# Tuning a minibinder against a YtkA-like protein

The starting design is a 64-residue, three-helix minibinder that lies mainly against the loops of a YtkA-like domain-containing protein from Bacteriovoracales. All structures and substitution effects here come from computational prediction, not measurement.

Target: MKLLSLTLLFLLFTSCGDSPFSGGLKELVSGVDNISNEIRFDTEALTILRQWNKGPIVYDSSTLTITFKDSANNLKDPAGEFSAYIWMPDMGHGSYPITVTRIATGVYQLTDIYFTMGGLWDFHLQLKDNGNLYDSISWPLTL

Starting binder: NREKEARESFQKNMKIFVKMLKKYYGKDEFTEEEVREFYFLIFNKELYEDYFDLFLELYKEEMQ

A model of the two together, with the target as the first chain:
Amino acid sequence: MKLLSLTLLFLLFTSCGDSPFSGGLKELVSGVDNISNEIRFDTEALTILRQWNKGPIVYDSSTLTITFKDSANNLKDPAGEFSAYIWMPDMGHGSYPITVTRIATGVYQLTDIYFTMGGLWDFHLQLKDNGNLYDSISWPLTL
Amino acid sequence: NREKEARESFQKNMKIFVKMLKKYYGKDEFTEEEVREFYFLIFNKELYEDYFDLFLELYKEEMQ
């Protein structure tokens, strides 16, 4: 169950008052990255390959390459607008807007990924058609 | 004390926020309105509005 969305803040609950900064205890976990599992955008049958070029690292920018392949294992662009964002569910905040750059057919470099603090983040990928979300996938990452 | 917790958190993360702020505007000095705009880009206004003055105080200390 998602915690109360602080919608971008250091988390609050009713327990110590309504401060977004009253979050759970977090241990900094060295570099645990949950990208070994295959993920996909089901609406377009695209397999999503993920490879860190830099990071993931706290207090600095990270860079991630996303590669899309169709069912025939060919590189393929998604039909819609591809975007990404990161979110700290326990704190209810995100970060700097991720820059998505198409560097080749089906290959996208994600830059300006700022993990602003250690803890649990959700990494979200989205497909939109004229601003309307029609597919999404996410994975957890603890830093 | 809620202010103390917020202060400690903002102090810990201020350097990365300044780095992001510089990248966002492409410069090294900012008006209060630019800092406010960036703050609410990262932090949801409903939840974080009451903490902006504290953030700005700590931002000014960092930039000294």

The binder's first helix runs from target S19 and F21, past M117 and Y114, to Y96, while its K19 and K23 form salt bridges with target D60 and D112. Helix 2 rests against target S95, Y96 and P97. The following loop meets target H93, and helix 3 returns to target P20 and F21.

Each mutant is compared with the reference, the best design so far.

## K19I/Y48I

K19I/Y48I comes out far behind in the prediction. In the starting binder, K19 pairs with target D60, while Y48 in helix 3 touches target P20 and F21 and hydrogen-bonds to the M91 backbone. Isoleucine can make neither polar interaction, which may be why the mutant cannot be placed reliably.

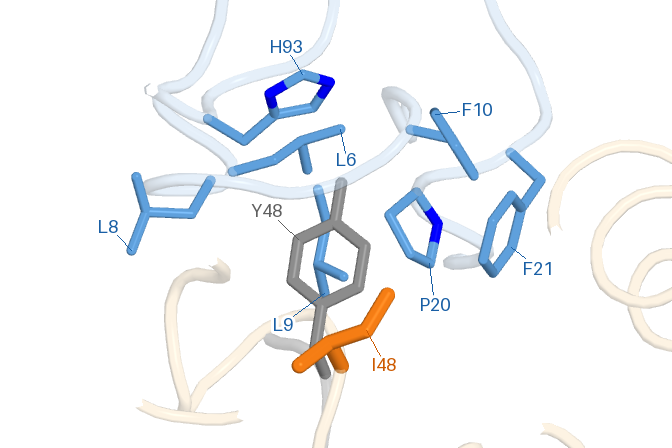
Y48I overlaid on the earlier pose near target P20, F21 and H93, with the old side chain gray, the new one orange and target residues blue. The close-ups each come from a single predicted structure, whose polar contacts are dashed; the text counts only contacts that most of the models share.

## F10R/I42S

The predicted effect of F10R/I42S is negative. Arginine gives up the phenylalanine's contact with target F21, and the smaller serine in helix 2 touches target Y96 instead of S95. The binder shifts and the start of helix 1 loses its contacts, plausibly for lack of hydrophobic surface.

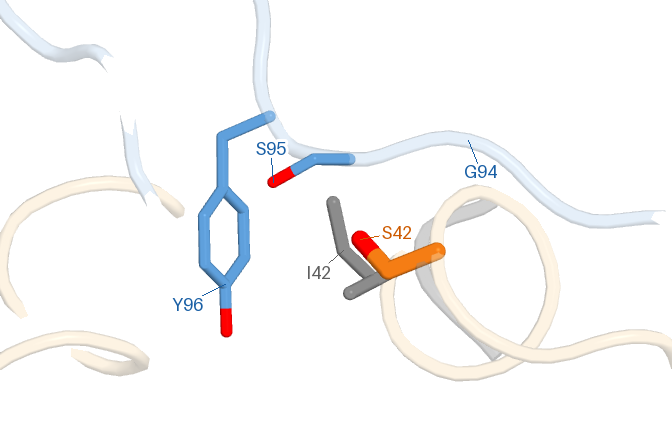
I42S beside target G94, S95 and Y96, with the old binder overlaid on the new pose.

## N44T/Y48M

N44T/Y48M underperforms in silico. Threonine gives the binder's loop a hydrogen bond to the target G92 backbone, but methionine keeps none of the tyrosine's contacts. The pose moves, and binder K19 loses its salt bridge. These losses appear to outweigh the new bond.

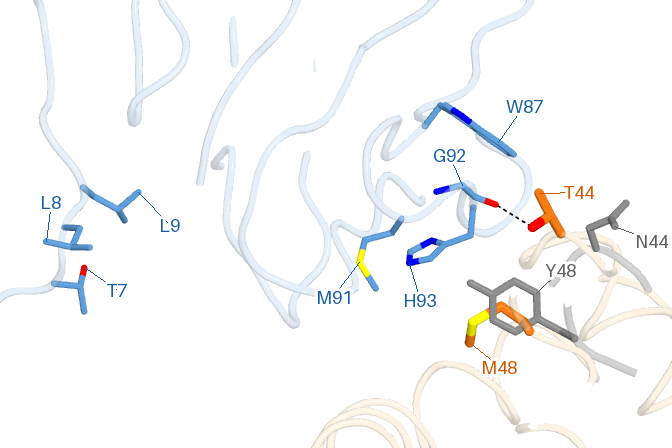
N44T/Y48M near target W87, M91, G92 and H93.

## K12R/N44P

K12R/N44P comes out ahead in the prediction and becomes the reference. In helix 1, a lysine that only grazed target Y59 gives way to an arginine that forms a salt bridge with target E27. In the loop, where asparagine had no lasting contact, proline nestles against target W87, G92 and H93. Its ring suits aromatic neighbors and may stiffen the loop, though either substitution could supply the gain.

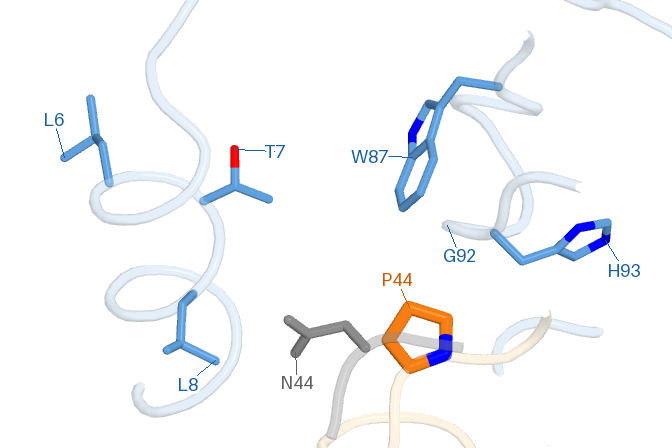
N44P beside target W87, G92 and H93.

## F10V/K23L

F10V/K23L is expected to hurt badly, and no dependable pose emerges. Valine is much smaller than the ring that met target F21. At the other end of helix 1, leucine cannot replace the lysine's salt bridge to target D112. The helix may therefore be losing anchors at both ends.

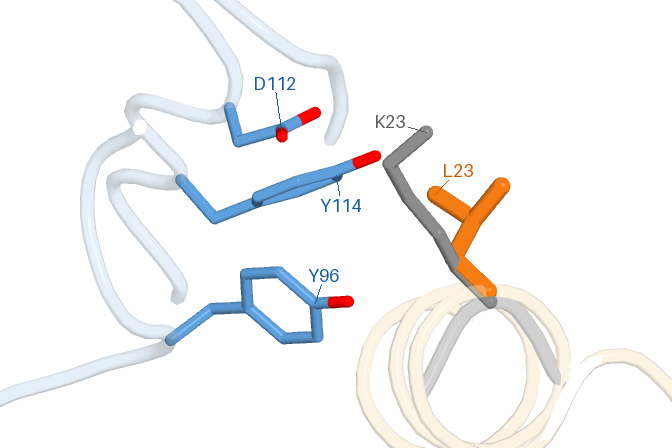
K23L overlaid on the earlier pose near target Y96, D112 and Y114.

## M20Q

M20Q outperforms the reference in silico and is carried forward. Glutamine keeps the methionine's contacts with target Y96 and Y114 but leaves T116, whose backbone now hydrogen-bonds to binder N13. A polar tip may suit this spot near target D112, although several contacts are lost and the cause of the gain is unclear.

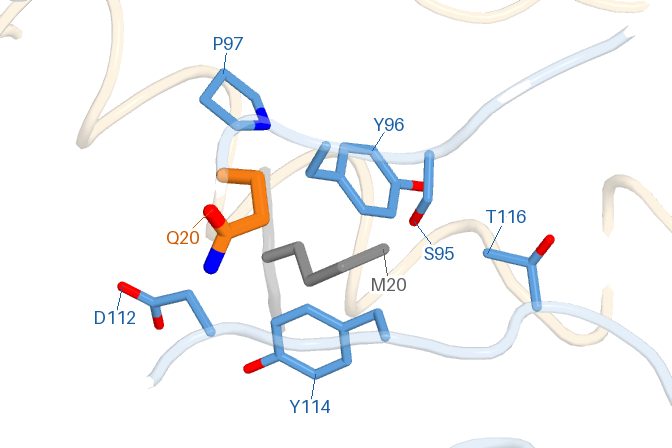
M20Q among target Y96, D112, Y114 and T116.

## S9Y/F43Y

The predicted effect of S9Y/F43Y is positive, making it the new reference. Where serine touched target F21, the larger tyrosine lies against target T116 and M117 and hydrogen-bonds to T116. Binder loop residue 43 keeps target H93 but leaves F21.

The whole binder shifts, releasing target S19 and S22 and bringing its L47 against target G92. The new contacts suggest binder Y9 as the cause, but neither substitution is tested alone.

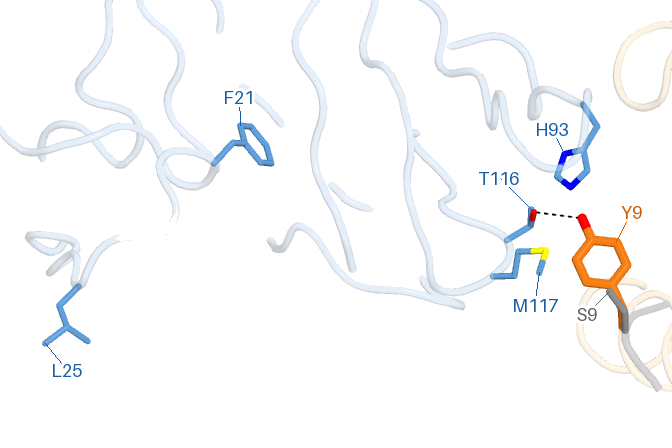
S9Y near target F21, H93, T116 and M117.

## R12I

R12I comes out about level in the prediction and is not kept. Isoleucine still touches target Y59, without arginine's hydrogen bond. The shifted binder regains contacts with target S19 and S22, which may compensate.

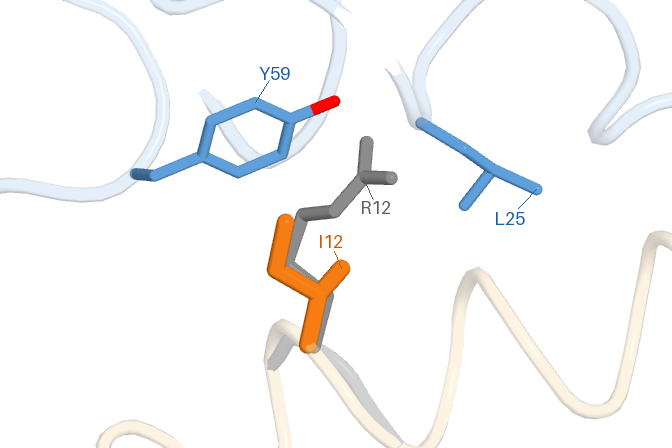
R12I near target L25 and Y59, with the old binder overlaid on the new pose.

## R12K/P44N

R12K/P44N, which restores two starting residues, underperforms in silico. Lysine loses the hydrogen bond to target Y59. Asparagine trades proline's contacts with target W87 and H93 for a backbone hydrogen bond to G92, and binder L47 disengages as the pose shifts. The arginine and proline still seem useful as a pair.

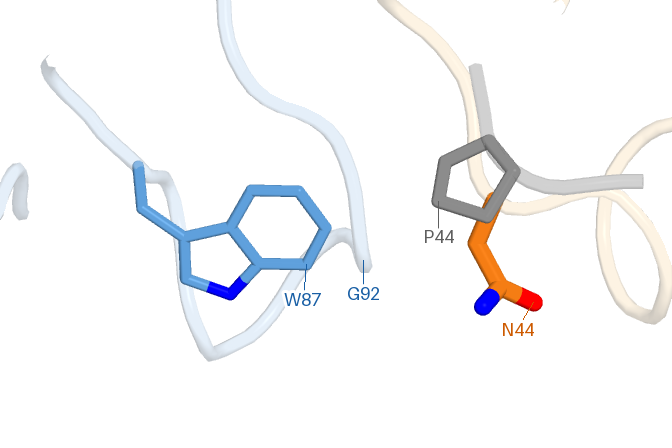
P44N beside target W87 and G92, shown in the new pose.

## F17Y

The predicted effect of F17Y is strongly negative. Binder F17, in helix 1, sits against target Y96, and adding just a hydroxyl leaves no trustworthy pose. That group may lack room or a hydrogen-bond partner, either at the interface or within the binder.

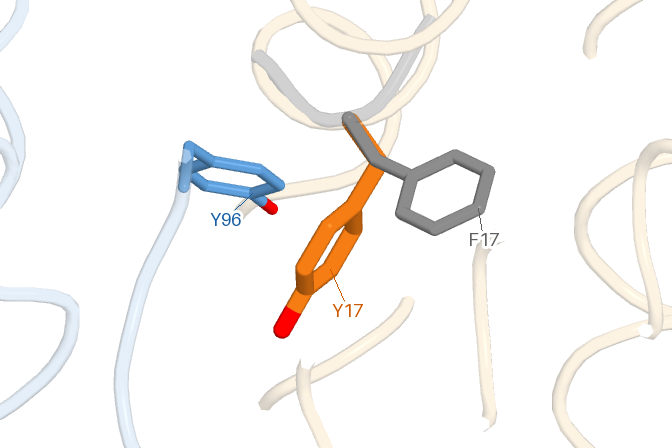
F17Y overlaid on the earlier pose beside target Y96.

## N13L/I16Q

N13L/I16Q falls far behind in the prediction. Leucine touches target Y59 and T116 but loses asparagine's hydrogen bond to the T116 backbone. Although the pose shifts, glutamine stays against target Y96 and Y114, where nonpolar isoleucine is probably a better match. Either change in helix 1 could be responsible.

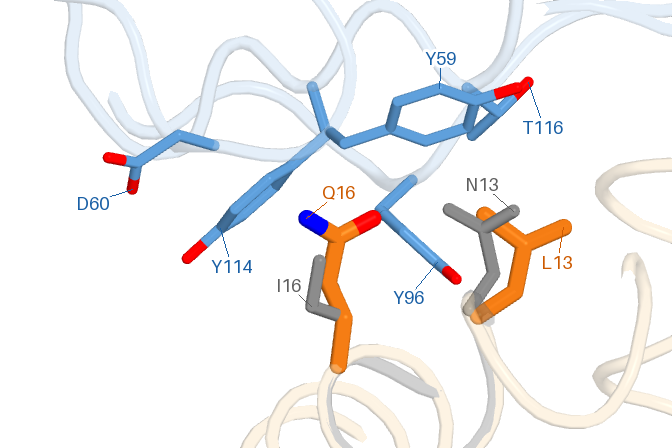
N13L/I16Q near target Y59, Y96, Y114 and T116, shown in the new pose.

## Y24W

Y24W is expected to make little difference, so the reference stands. At the end of helix 1, either ring leans on target P97. The extra bulk comes with a shift in pose but finds no new partner.

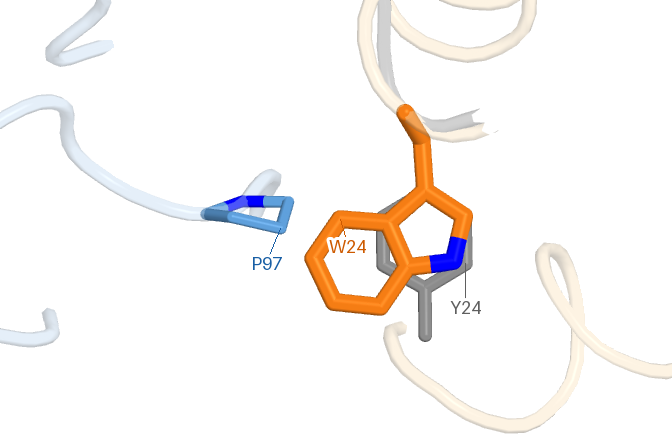
Y24W beside target P97.

## Y9W/Y24F

Y9W/Y24F is expected to hurt. Tryptophan keeps target M117 and adds H93, but hydrogen-bonds to the backbone of T116 and no longer rests against that residue. Phenylalanine preserves the contact with target P97, so binder position 9 is the likelier cause, though this is unproven.

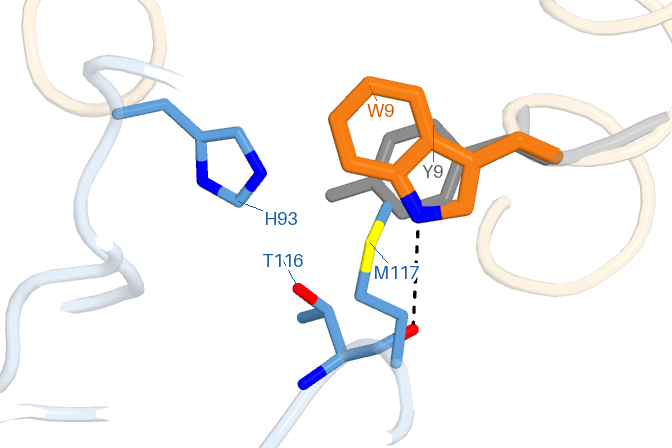
Y9W near target H93, T116 and M117, shown in the new pose.

## Q20R

Q20R underperforms by a wide margin in silico. In the current reference, glutamine touches target Y96 and Y114 and hydrogen-bonds to D112. Arginine keeps those neighbors and reaches the target P97 backbone, but binder K23 loses its hydrogen bond to target T99, and binder F38 leaves P97. The longer, charged side chain may disrupt its surroundings.

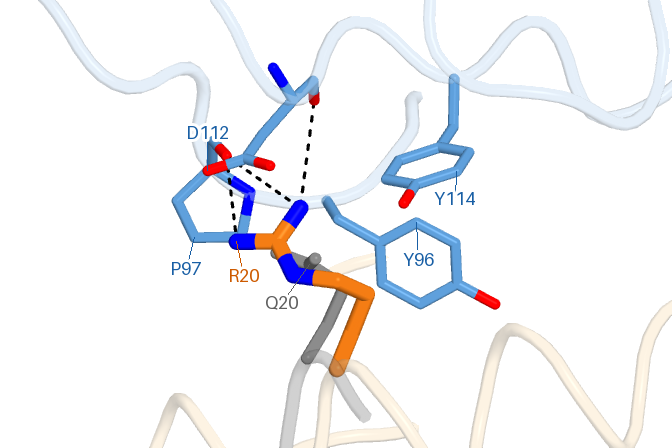
Q20R among target Y96, P97, D112 and Y114.

## R7K/Q11E

The predicted effect of R7K/Q11E is roughly neutral, and the pair is not retained. The pose shifts, but neither helix 1 position engages the target consistently before or after, which probably explains the tolerance.

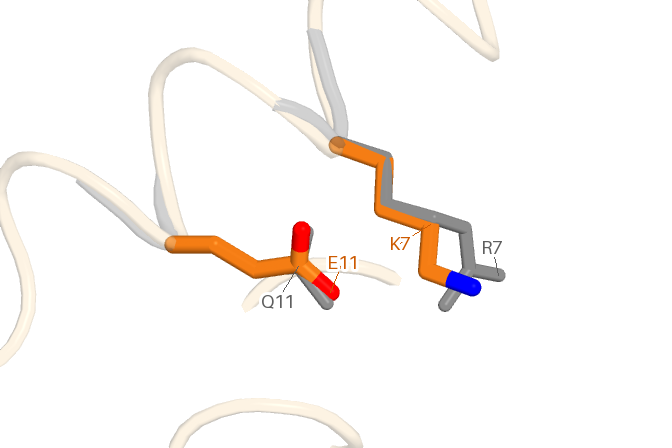
R7K/Q11E in the new pose, with no target residue close enough to draw.

## I16Q/Y48Q

I16Q/Y48Q is expected to hurt considerably. In the shifted pose, binder Q16 adds a hydrogen bond to target Y114, while binder Q48 bonds to the target M91 and G92 backbones but loses the tyrosine's contact with H93. Extra hydrogen bonds apparently cannot replace nonpolar surface against these target rings.

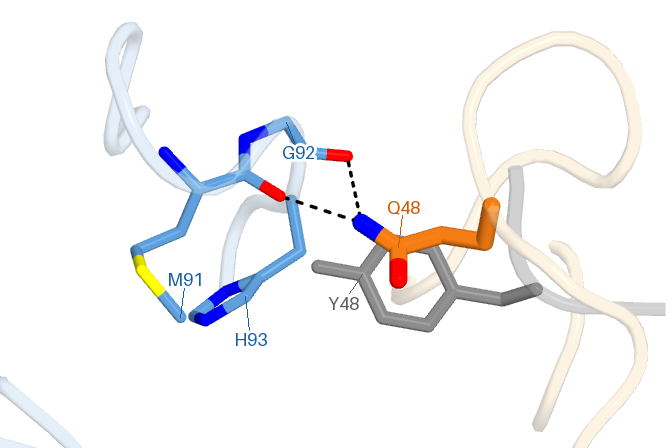
Y48Q beside target M91, G92 and H93, shown in the new pose.

## R12V/K19W

R12V/K19W comes out far behind in the prediction. Valine touches target Y59 without the hydrogen bond, and tryptophan, like the lysine before it, only skims the target near Y114. As the binder moves, its Y24 leaves target P97 and its Y9 gains a hydrogen bond to target H93. R12I lost the same Y59 bond at no apparent cost, so these contacts do not fully explain the drop.

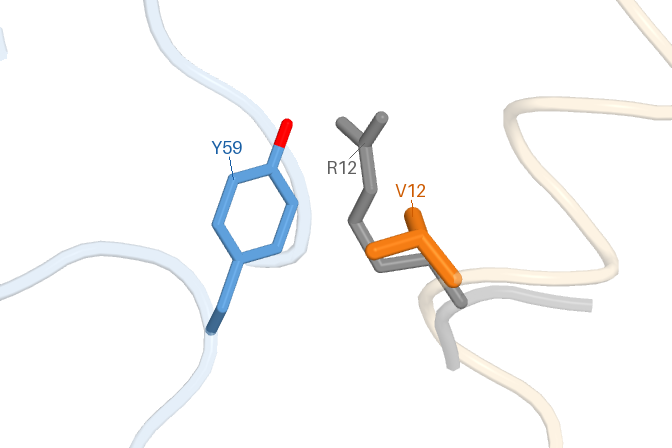
R12V beside target Y59.

## F38A/L41F

The predicted effect of F38A/L41F is negative. Alanine removes the helix 2 ring that covered target Y96 and P97, and touches target F21 instead. In a shifted pose, binder F41 takes over that patch and also reaches target L11, F21 and L25. Broader contact does not seem to make up for relocating the ring.

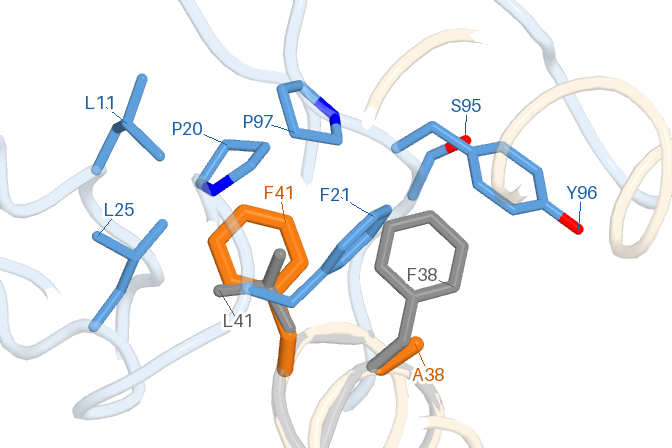
F38A/L41F near target F21, L25, Y96 and P97, shown in the new pose.

## The design with S9Y/K12R/M20Q/F43Y/N44P

The best design combines K12R/N44P, M20Q and S9Y/F43Y. It far outperforms the starting binder in silico, and its interface is predicted with confidence.

Final binder: NREKEAREYFQRNMKIFVKQLKKYYGKDEFTEEEVREFYFLIYPKELYEDYFDLFLELYKEEMQ

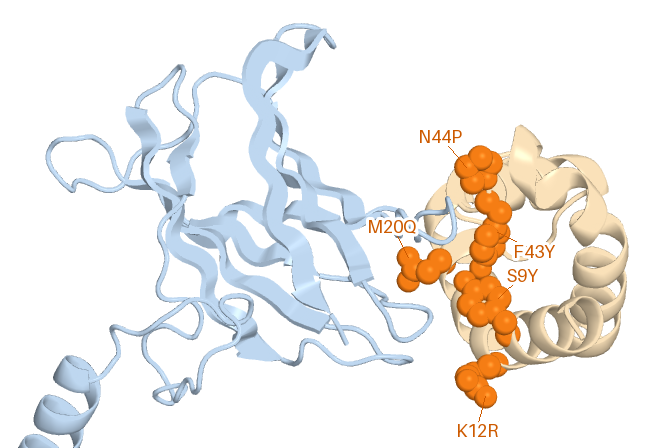
The final complex, with the target pale blue, the binder pale orange and side chains that differ from the start as orange spheres.

## What this target wants

The predictions favor a nonpolar center, with binder I16, F17, Y24, F38, L41 and I42 covering the patch around target Y96, P97 and Y114. Polar partners border it: binder N13 meets the target T116 backbone, binder Q20 meets target D112, and binder K23 meets target D112 and T99. At position 20, glutamine is favored over both methionine and arginine.

Rings suit the neighboring loops, with binder Y9 on target T116 and M117, and binder Y43, P44 and Y48 around target H93. Support for these comes from paired substitutions, so their individual contributions are uncertain. There is more freedom at binder positions 7 and 11, while 12 accepts isoleucine and 24 accepts tryptophan.

The clearest things to avoid are tyrosine at 17 and arginine at 20. The predictions also disfavor every mutant that replaces Y48 or puts glutamine at 16, even when it gains hydrogen bonds.